Biochemist: An aspartate sits among the hydrophobic side chains of a helix in our target, a DUF72 domain-containing protein from Mesorhizobium. The binder facing it is a nanobody.

The target sequence is: MEKHRCFVGTAGWGIPSRYKDLFPGSGAHLERYSGRLAGVEINSSFYKPHRRETYERWTHSVPEDFRFCVKVPRAVTHEHRLADCEDLIGAFLGQAGGLGRKLAVLLVQLPPSLSFEPRVTEEFFGLLRKQTGSKIACEPRHASWFEQDADALLTGFRVARVAADPARVPAAATPSGWPGLVYFRLHGAPRIYYSDYDTDSLIAIRQRLDAASAAGAEVWCIFDNTVKGHALGNALAIDVMAPQITFNSRNARPSATRLYPNAAQSTVR

The starting nanobody is: EVQLVESGGGLVQAGGSLRLSCVASGIIVGKHPMAWYRQPPGNERDWVATILLERLMYADSVKGRFTVSRDNAKNTLYLQMNSLEPEDTATYYCWDDNNRIWGQGTLVTVSS

In silico complex, binder last:
């Protein structure tokens, strides 16, 4: 059975000084980040547009197997609330398309006040599907999105429903929607955006990533607890737990050392 | 050149103990995230334990029985294995996450 890719990363690619020595190389932060982690969520796109040339610069600074998720702009999700978005989506995709084949996922995070409206939702994801072949993850935050009708609509458009922590409703902690993508967004708790995930929590998260990958999904795990710099340390801890799940040929290799005499049963590999 | 050399494996009866060592050269053990993995016969490598700065993490199957540690003066990573079970039988590998390099492995066999 093919191994599915698992992308563990952060929102943005800042490298706090505490972790500086853990990232190889001498280049800019994204270049060094991409030496250790194979995926990142671009969140700055939510707040302001970037020119296509900026996205081109980012994609050229990372390895060929690196992948980006790009967060859909606030104008689309929070200001227009998914309605009348054709021009906004066209502009956004023209910009983010600068990432080329490294653009893997679009993240549609909805405001907590946006209830599920079937007609608006159908029109929005229909529009998006006409304009992009990228995988789509939706993070709704209003309770009405966690009913069977909303879930069926997302699945029908091949949209994954984000598993979020903290979850605003219990169902939001569990991935759903289209099963080909499983996307975890980990914002930190109890102090959202600030708190460090403890070791037991990270192990439990790792187990969920492993289960999703074994079920055949492409998996994304994004830490957004960036205010105190914990997101990067949490991502590193998860990534170190099971490198065979993130099939990544970048720099991974067996040691070239001679086997010592006492390890005879391990000499054939 | 970066080298990781595991030692301390062998045959032990269930309930016994072993301490594995991973001597590193060409890196500074205290500055890298490092881990132990194991590969049971006929299976893929499984994560066992990680040391990342001050954070120690263990797979559920070994928690409470295994302890990862390091001695920076000797540039060595350790795995203390207590209360060994036949299911712990595997080749154990040291991993340097910074350079993405495995050691050659040391075989642990736990007899029932």
């Amino acid at each position: 059975m093919e191994k599915h890719r698992c992308f563990v990363g952060t929102a943005g690619w800042g490298i706090p000084s505490r972790y500086k020595d853990l990232f190889p190389g001498s280049g800019a932060h994204l270049e060094r980040y991409s030496g250790r982690l194979a995926g990142v969520e671009i969140n700055s796109s939510f707040y302001k547009p970037h020119r296509r040339e900026t996205y081109e610069r980012w994609t050229h600074s990372v390895p060929e197997d690196f992948r980006f998720c790009v967060k859909v702009p606030r104008a689309v999700t929070h200001e227009h609330r998914l309605a009348d978005c054709e021009d906004l989506i066209g502009a956004f995709l023209g910009q983010a398309g600068g990432l080329g084949r490294k653009l893997a996922v679009l993240l549609v995070q909805l405001p907590p006040s946006l209830s599920f409206e079937p007609r608006v939702t159908e029109e929005f994801f229909g529009l998006l599907r006409k304009q992009t072949g990228s995988k789509i993850a939706c993070e709704p935050r209003h309770a009405s999105w966690f009913e069977q009708d909303a879930d069926a609509l997302l699945t029908g458009f091949r949209v994954a429903r984000v598993a979020a922590d903290p979850a605003r409703v219990p169902a939001a902690a569990t991935p759903s929607g289209w099963p080909g993508l499983v996307y975890f967004r980990l914002h930190g708790a109890p102090r959202i955006y600030y708190s460090d995930y403890d070791t037991d929590s990270l192990i439990a998260i790792r187990q969920r990533l492993d289960a999703a990958s074994a079920a055949g999904a492409e998996v994304w795990c994004i830490f957004d607890n960036t205010v105190k710099g914990h997101a990067l340390g949490n991502a590193l801890a998860i990534d170190v737990m099971a490198p065979q799940i993130t099939f990544n040929s970048r720099n991974a290799r067996p040691s070239a050392t001679r086997l010592y005499p006492n390890a005879a049963q391990s000499t054939v590999r | 050149e970066v080298q990781l050399v595991e030692s301390g494996g062998g045959l032990v009866q269930a309930g016994g103990s072993l301490r594995l060592s991973c001597v590193a050269s060409g890196i500074i053990v205290g500055k890298h995230p490092m881990a132990w993995y194991r590969q049971p016969p006929g299976n893929e490598r499984d994560w066992v334990a990680t040391i990342l700065l001050e954070r120690l993490m263990y797979a559920d199957s070994v928690k409470g029985r295994f302890t990862v540690s390091r001695d920076n003066a000797k540039n060595t990573l350790y795995l203390q294995m207590n209360s060994l079970e036949p299911e712990d039988t595997a080749t154990y590998y040291c991993w340097d996450d910074n350079n993405r390099i495995w050691g050659q492995g040391t075989l642990v066999t736990v007899s029932s």

Structural biologist: Every structure and change in binding here is computed, with no measurement to confirm it. Numbering runs sequentially along each chain, not by an antibody scheme. That aspartate is the target's D239, flanked by L236, A237, V240 and M241.

Biochemist: In the binder's CDR3, N98 hydrogen-bonds to target R36. What happens to binding if we go with N98F?

Structural biologist: It is predicted to improve. The pose shifts, binder P33 leaves R36, and F98 rests against target L22, F23 and V268. Covering that hydrophobic surface probably outweighs the lost hydrogen bond. This becomes the current lead, which each trial builds on until another beats it.

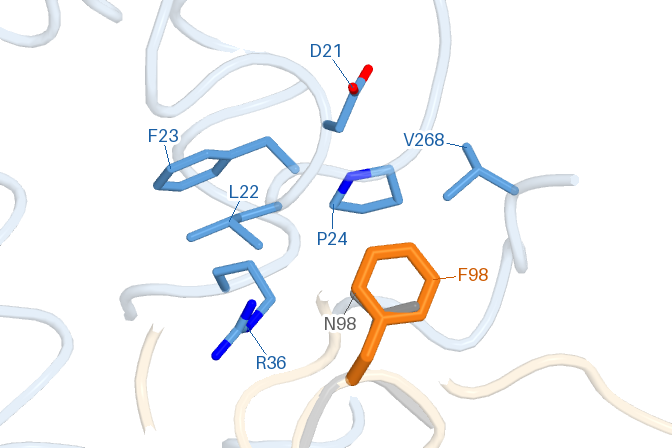
N98F near target L22, F23, R36 and V268, with the old side chain gray, the new one orange and target residues blue. Throughout, dashed lines are the polar contacts of just the one model drawn; the text goes by what most predictions agree on, which may be fewer bonds.

Biochemist: In CDR2, L52 lies against target L236 and A237, while L56 grazes T199. Does L52T with L56N improve or spoil binding?

Structural biologist: It spoils predicted binding badly, leaving no reliable pose. Threonine may be too small and polar for that patch, but the two swaps aren't separated.

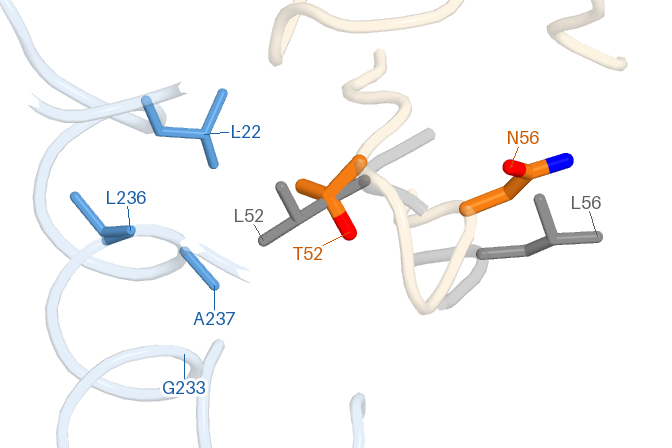
L52T and L56N, with target L22, G233, L236 and A237.

Biochemist: CDR1's P33 touches target L22, and CDR3's R100 forms a salt bridge with D239 near R36. Should I worry about P33N with R100V?

Structural biologist: Yes, binding is predicted to worsen sharply, and no convincing complex forms. Removing the positive charge opposite D239 could be responsible, as could replacing the proline.

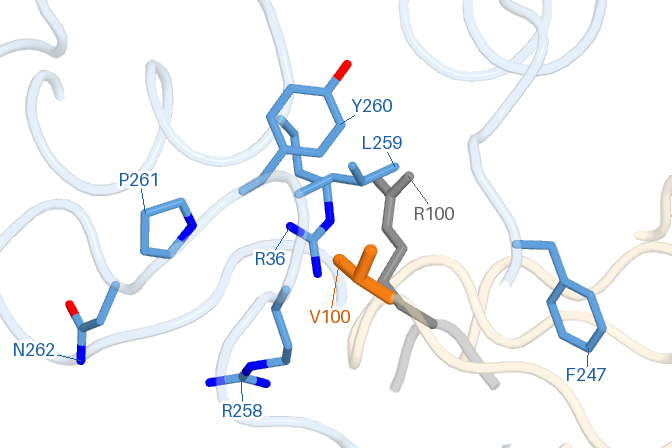
R100V, with target R36, F247 and Y260.

Biochemist: What happens with R100K alone, at that same salt bridge?

Structural biologist: Predicted binding is roughly unchanged, so R100 stays. In a shifted pose, lysine remains near target R36 but loses the bridge, suggesting that this particular pairing is dispensable.

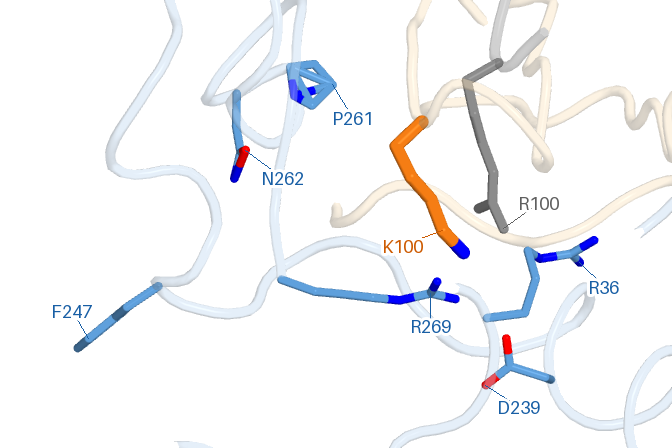
R100K, with target R36, D239 and F247.

Biochemist: CDR2's M57 nestles against target T199, A237 and M241. Does M57L help or hurt?

Structural biologist: It hurts greatly in the prediction. The pose moves, yet leucine touches the same residues, so the contacts don't explain it. Perhaps flexible methionine fits where a branched chain cannot.

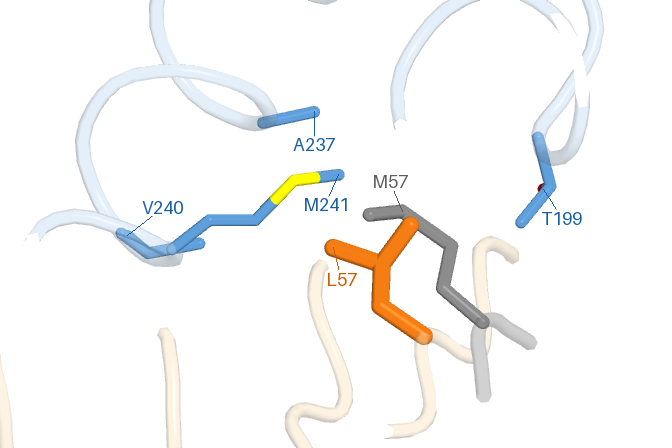
M57L, with target T199, A237, V240 and M241.

Biochemist: Back to the binder's leucine on target L236 and A237. Might L52F wreck binding?

Structural biologist: Yes, here it is predicted to be much weaker. The ring keeps both contacts and reaches target L22, but the binder shifts and its L53 loses L22. The extra bulk may displace its neighbour.

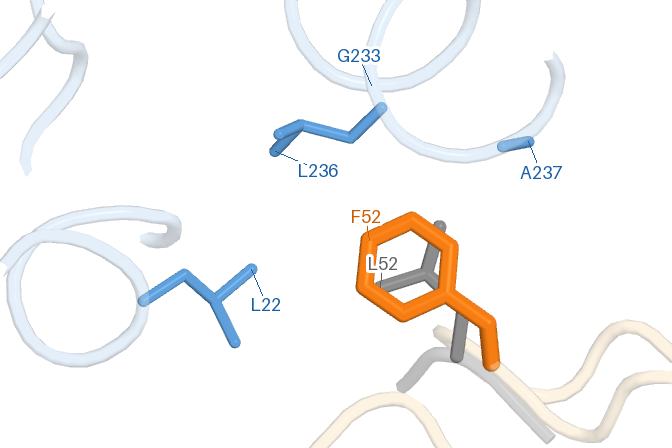
L52F, with target L22, G233, L236 and A237.

Biochemist: Binder P33 meets target L22, and CDR2's T50 meets V240. What if we go with P33R and T50G?

Structural biologist: Modelled binding gets weaker. R33 bridges to target D239, hydrogen-bonds to the L236 backbone and lies against L236 and V240, while G50 makes no lasting contact. As the pose moves, binder W47 loses target I203 and L53 loses L22. Such losses may outweigh the gains.

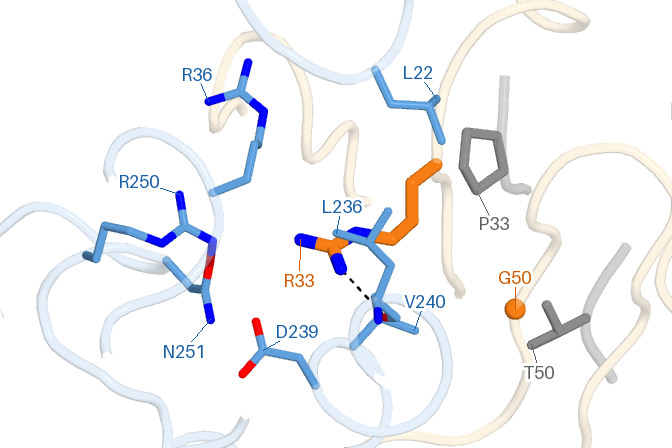
P33R and T50G, with target L22, L236, D239 and V240.

Biochemist: CDR2's Y58 only brushes target I203. Does Y58I improve things or spoil them?

Structural biologist: Neither, by the prediction. Isoleucine brushes I203 too, so the position seems peripheral. The current lead still carries only N98F.

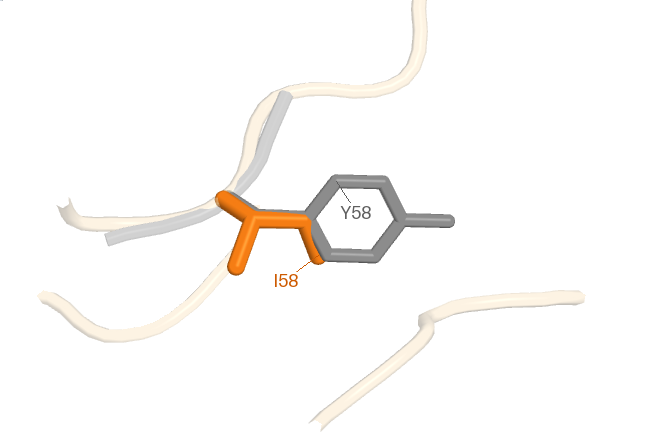
Y58I, with no target residue close enough to draw.

Biochemist: In CDR1, G30 has no stable contact and P33 leans on target L22. Should G30K with P33V worry me?

Structural biologist: No, it should enhance binding, the prediction says. V33 settles on target V240 in a shifted pose, binder K31 gains target D21, and L52 gains L22. K30 finds no steady partner, so valine's hydrophobic fit is a plausible reason, though unproven. Both swaps join the current lead.

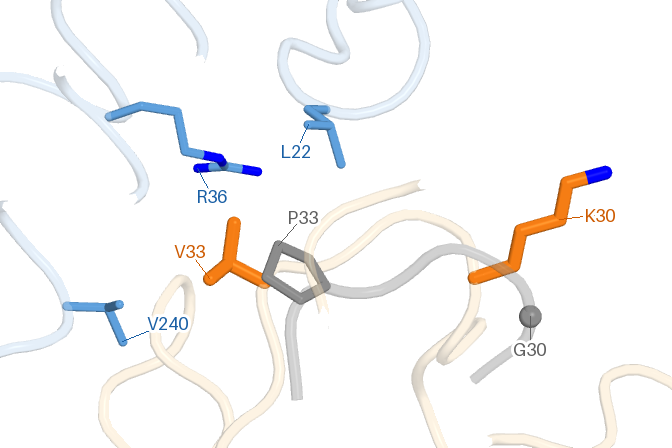
P33V and G30K, with target L22, R36 and V240.

Biochemist: Binder F98 now lies on target R36, while R100 pairs with D239 and touches P254 and S255. What happens with F98E and R100D?

Structural biologist: Predicted binding gets far weaker, with no dependable pose. The new carboxylates may repel target D239, already close to the binder's D97, and the aromatic ring is lost too.

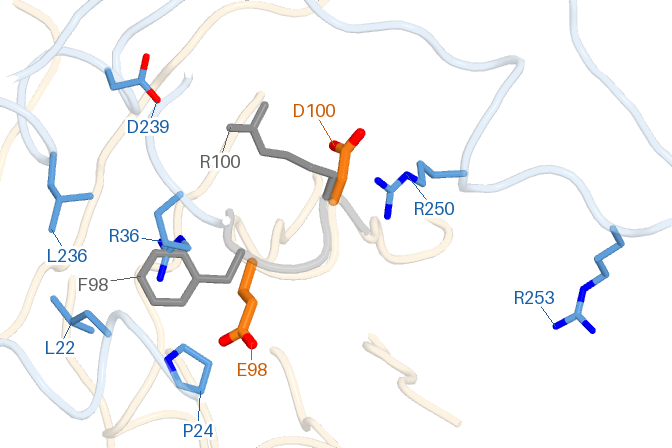
F98E and R100D, with target L22, R36, L236 and D239.

Biochemist: Binder K31 touches target D21, and CDR2's R55 forms a salt bridge with D196 and a hydrogen bond to the Y197 backbone. Do K31N and R55Y together help or harm?

Structural biologist: They do great harm to computed binding. N31 still touches D21, and Y55 hydrogen-bonds to target D196 and N234 while contacting L202 and A237. But the salt bridge goes, and the binder's framework slips: Y37 loses its hydrogen bonds to the V240 and A242 backbone, and W47 leaves I203. Those losses probably dominate.

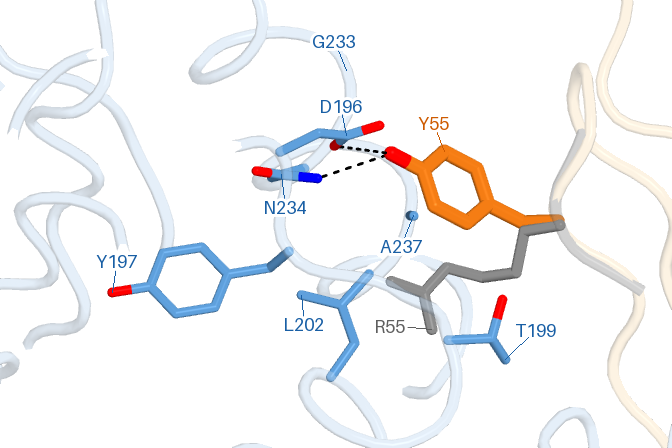
R55Y, with the old binder laid onto the new pose, near target D196, Y197 and N234.

Biochemist: CDR2's L53 sits against target Y19 and L22. Is L53Y cause for concern?

Structural biologist: Yes, binding is expected to fall steeply. Tyrosine keeps those contacts and adds a hydrogen bond to the target's R18 backbone, while binder L52 loses L22. Crowding is possible, but the contacts hardly explain so large a drop.

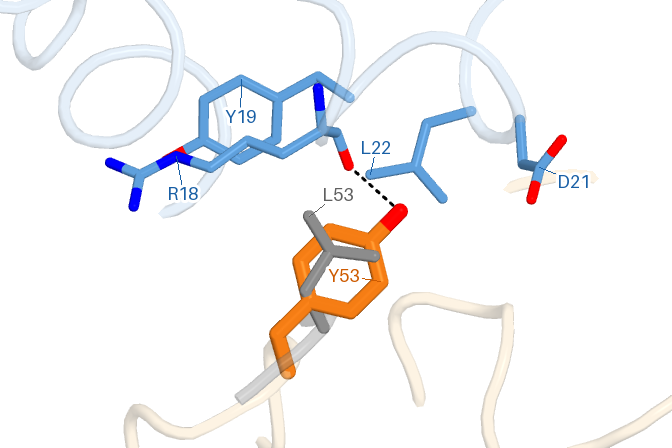
L53Y, with target R18, Y19, D21 and L22.

Biochemist: CDR3's D97 touches target V240, close to the like charge of D239. What does D97Y do?

Structural biologist: Nothing much to predicted binding, so it isn't kept. Tyrosine hydrogen-bonds to D239 and the target's R36 backbone and still covers V240, while binder L52 loses L22. Accommodating the ring may offset the relief from repulsion.

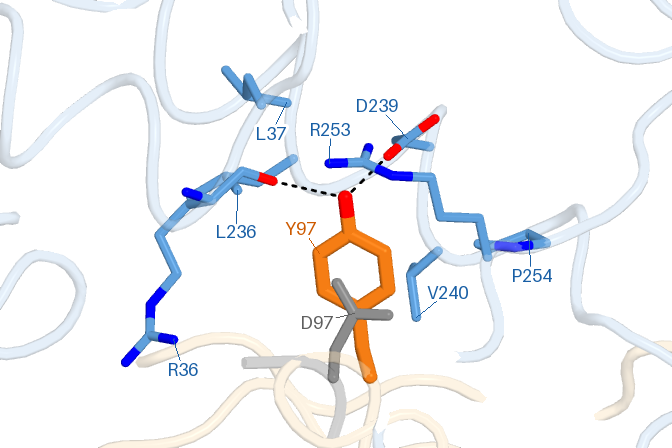
D97Y, with target R36, D239 and V240.

Biochemist: Binder L56 skims target T199, and R100 bridges to D239. Does L56Q with R100E improve or spoil binding?

Structural biologist: It is predicted to spoil it severely, and no trustworthy pose emerges. Glutamate would plausibly repel D239. Every trial removing this positive charge fares badly, though always alongside another swap.

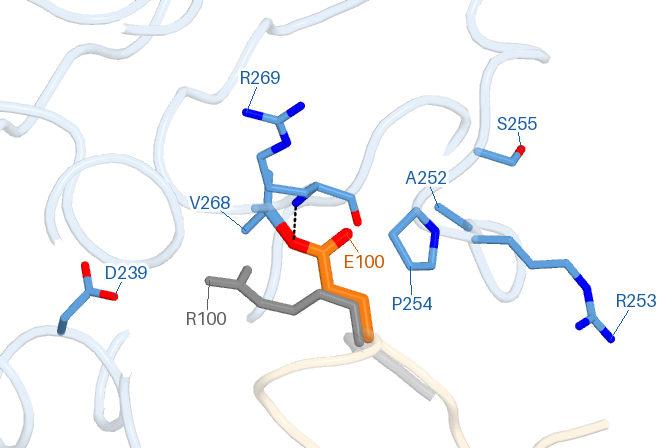
R100E, with target D239, R253, P254 and S255.

Biochemist: Binder L52 touches target L22, L236 and A237, and D97 remains on V240 beside D239. Should I worry about L52F with D97N?

Structural biologist: No, predicted binding improves greatly, and both enter the current lead. N97 hydrogen-bonds to D239 and keeps V240, while F52 covers G233, L236 and A237. The pose shifts, bringing binder V33 and F98 onto L236, although R55 loses its bond to Y197. Asparagine probably relieves repulsion without adding bulk. Since L52F alone does badly in the earlier design, the ring's fit may depend on N97 or the changed CDR1, and neither swap earns sole credit.

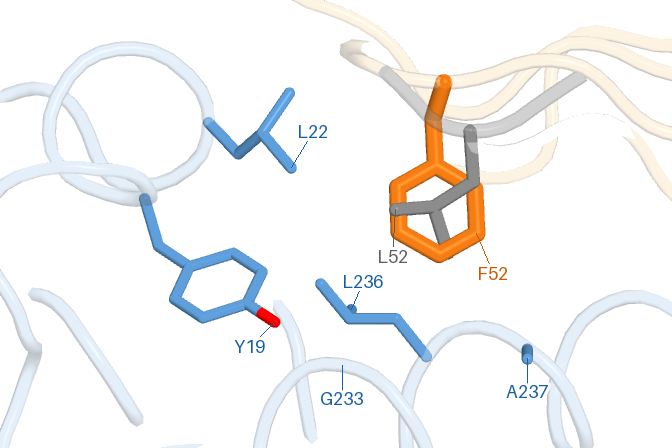
L52F, with target Y19, L22, G233, L236 and A237.

Biochemist: Binder L53 contacts target Y19 and L22, and F98 contacts L22, R36 and L236. What happens with L53Y and F98I?

Structural biologist: Modelled binding gets much weaker. Y53 again bonds to the target's R18 backbone. I98 touches L22, P24 and R36, but neither it nor binder V33 holds L236. Uncovering that leucine may contribute, though L53Y is already damaging alone.

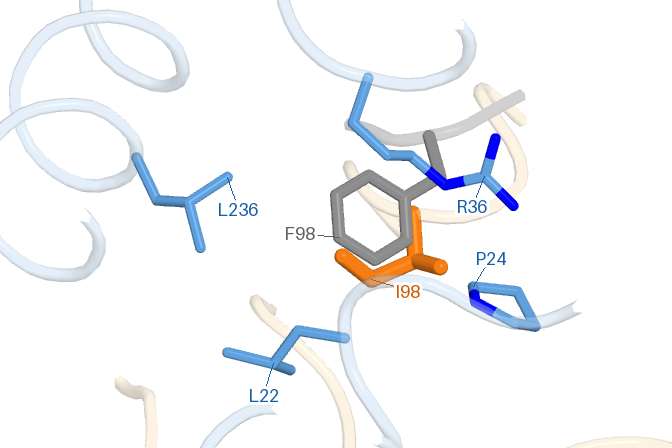
F98I, with target L22, P24, R36 and L236.

Biochemist: Binder R55 pairs with target D196, while Y58 just reaches T199 and I203. Does R55Y with Y58W help or hurt?

Structural biologist: It hurts predicted binding badly. Y55 again hydrogen-bonds to D196 and N234, W58 only grazes I203, and binder V33 slips off L236. Both trials containing R55Y suggest that neutral contacts replace this salt bridge poorly, though neither isolates it.

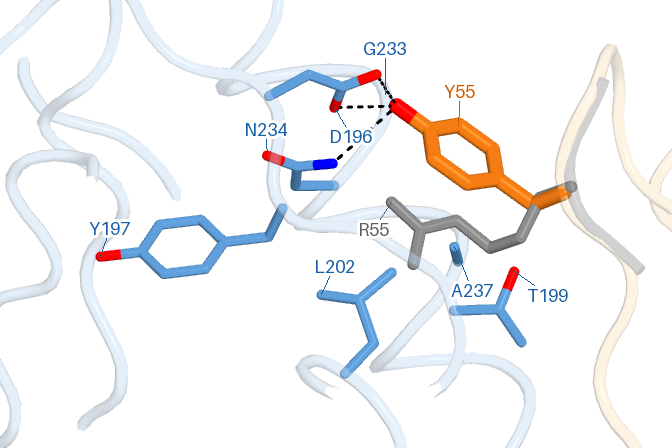
R55Y, with the old binder laid onto the new pose, near target D196, L202, N234 and A237.

Biochemist: Which design comes out best?

Structural biologist: The one carrying G30K, P33V, L52F, D97N and N98F, which has a confidently modelled interface and is predicted to bind far better than the start.

Its sequence is: EVQLVESGGGLVQAGGSLRLSCVASGIIVKKHVMAWYRQPPGNERDWVATIFLERLMYADSVKGRFTVSRDNAKNTLYLQMNSLEPEDTATYYCWDNFNRIWGQGTLVTVSS

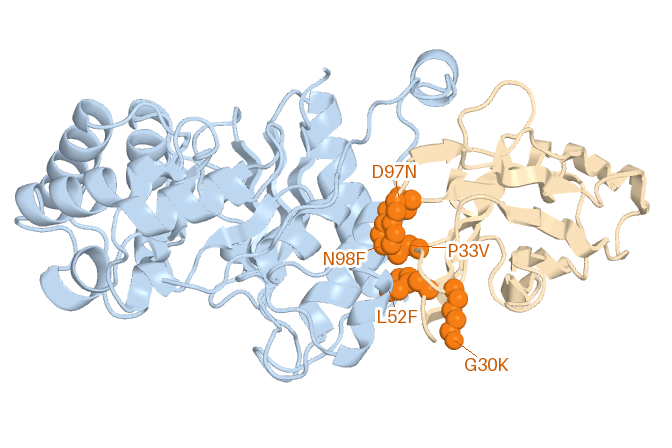
The final complex, with the target pale blue, the binder pale orange and side chains that differ from the start as orange spheres.

Biochemist: So what does this target want from a binder?

Structural biologist: The predictions favor hydrophobic cover for the target helix from G233 to M241, supplied by binder V33, F52, M57 and F98, with L53 on nearby Y19 and L22. In the framework, W47 adds packing and Y37 hydrogen-bonds to the target backbone. Around that core, they favor a small neutral hydrogen-bonding residue at binder position 97 and a positive charge at 100, both near target D239, plus arginine at 55 opposite D196.

They argue against acidic side chains facing D239, tyrosine at binder position 53 and leucine at 57. Phenylalanine at 52 is favored only in the company of the other swaps, so added bulk there needs judging together with its surroundings.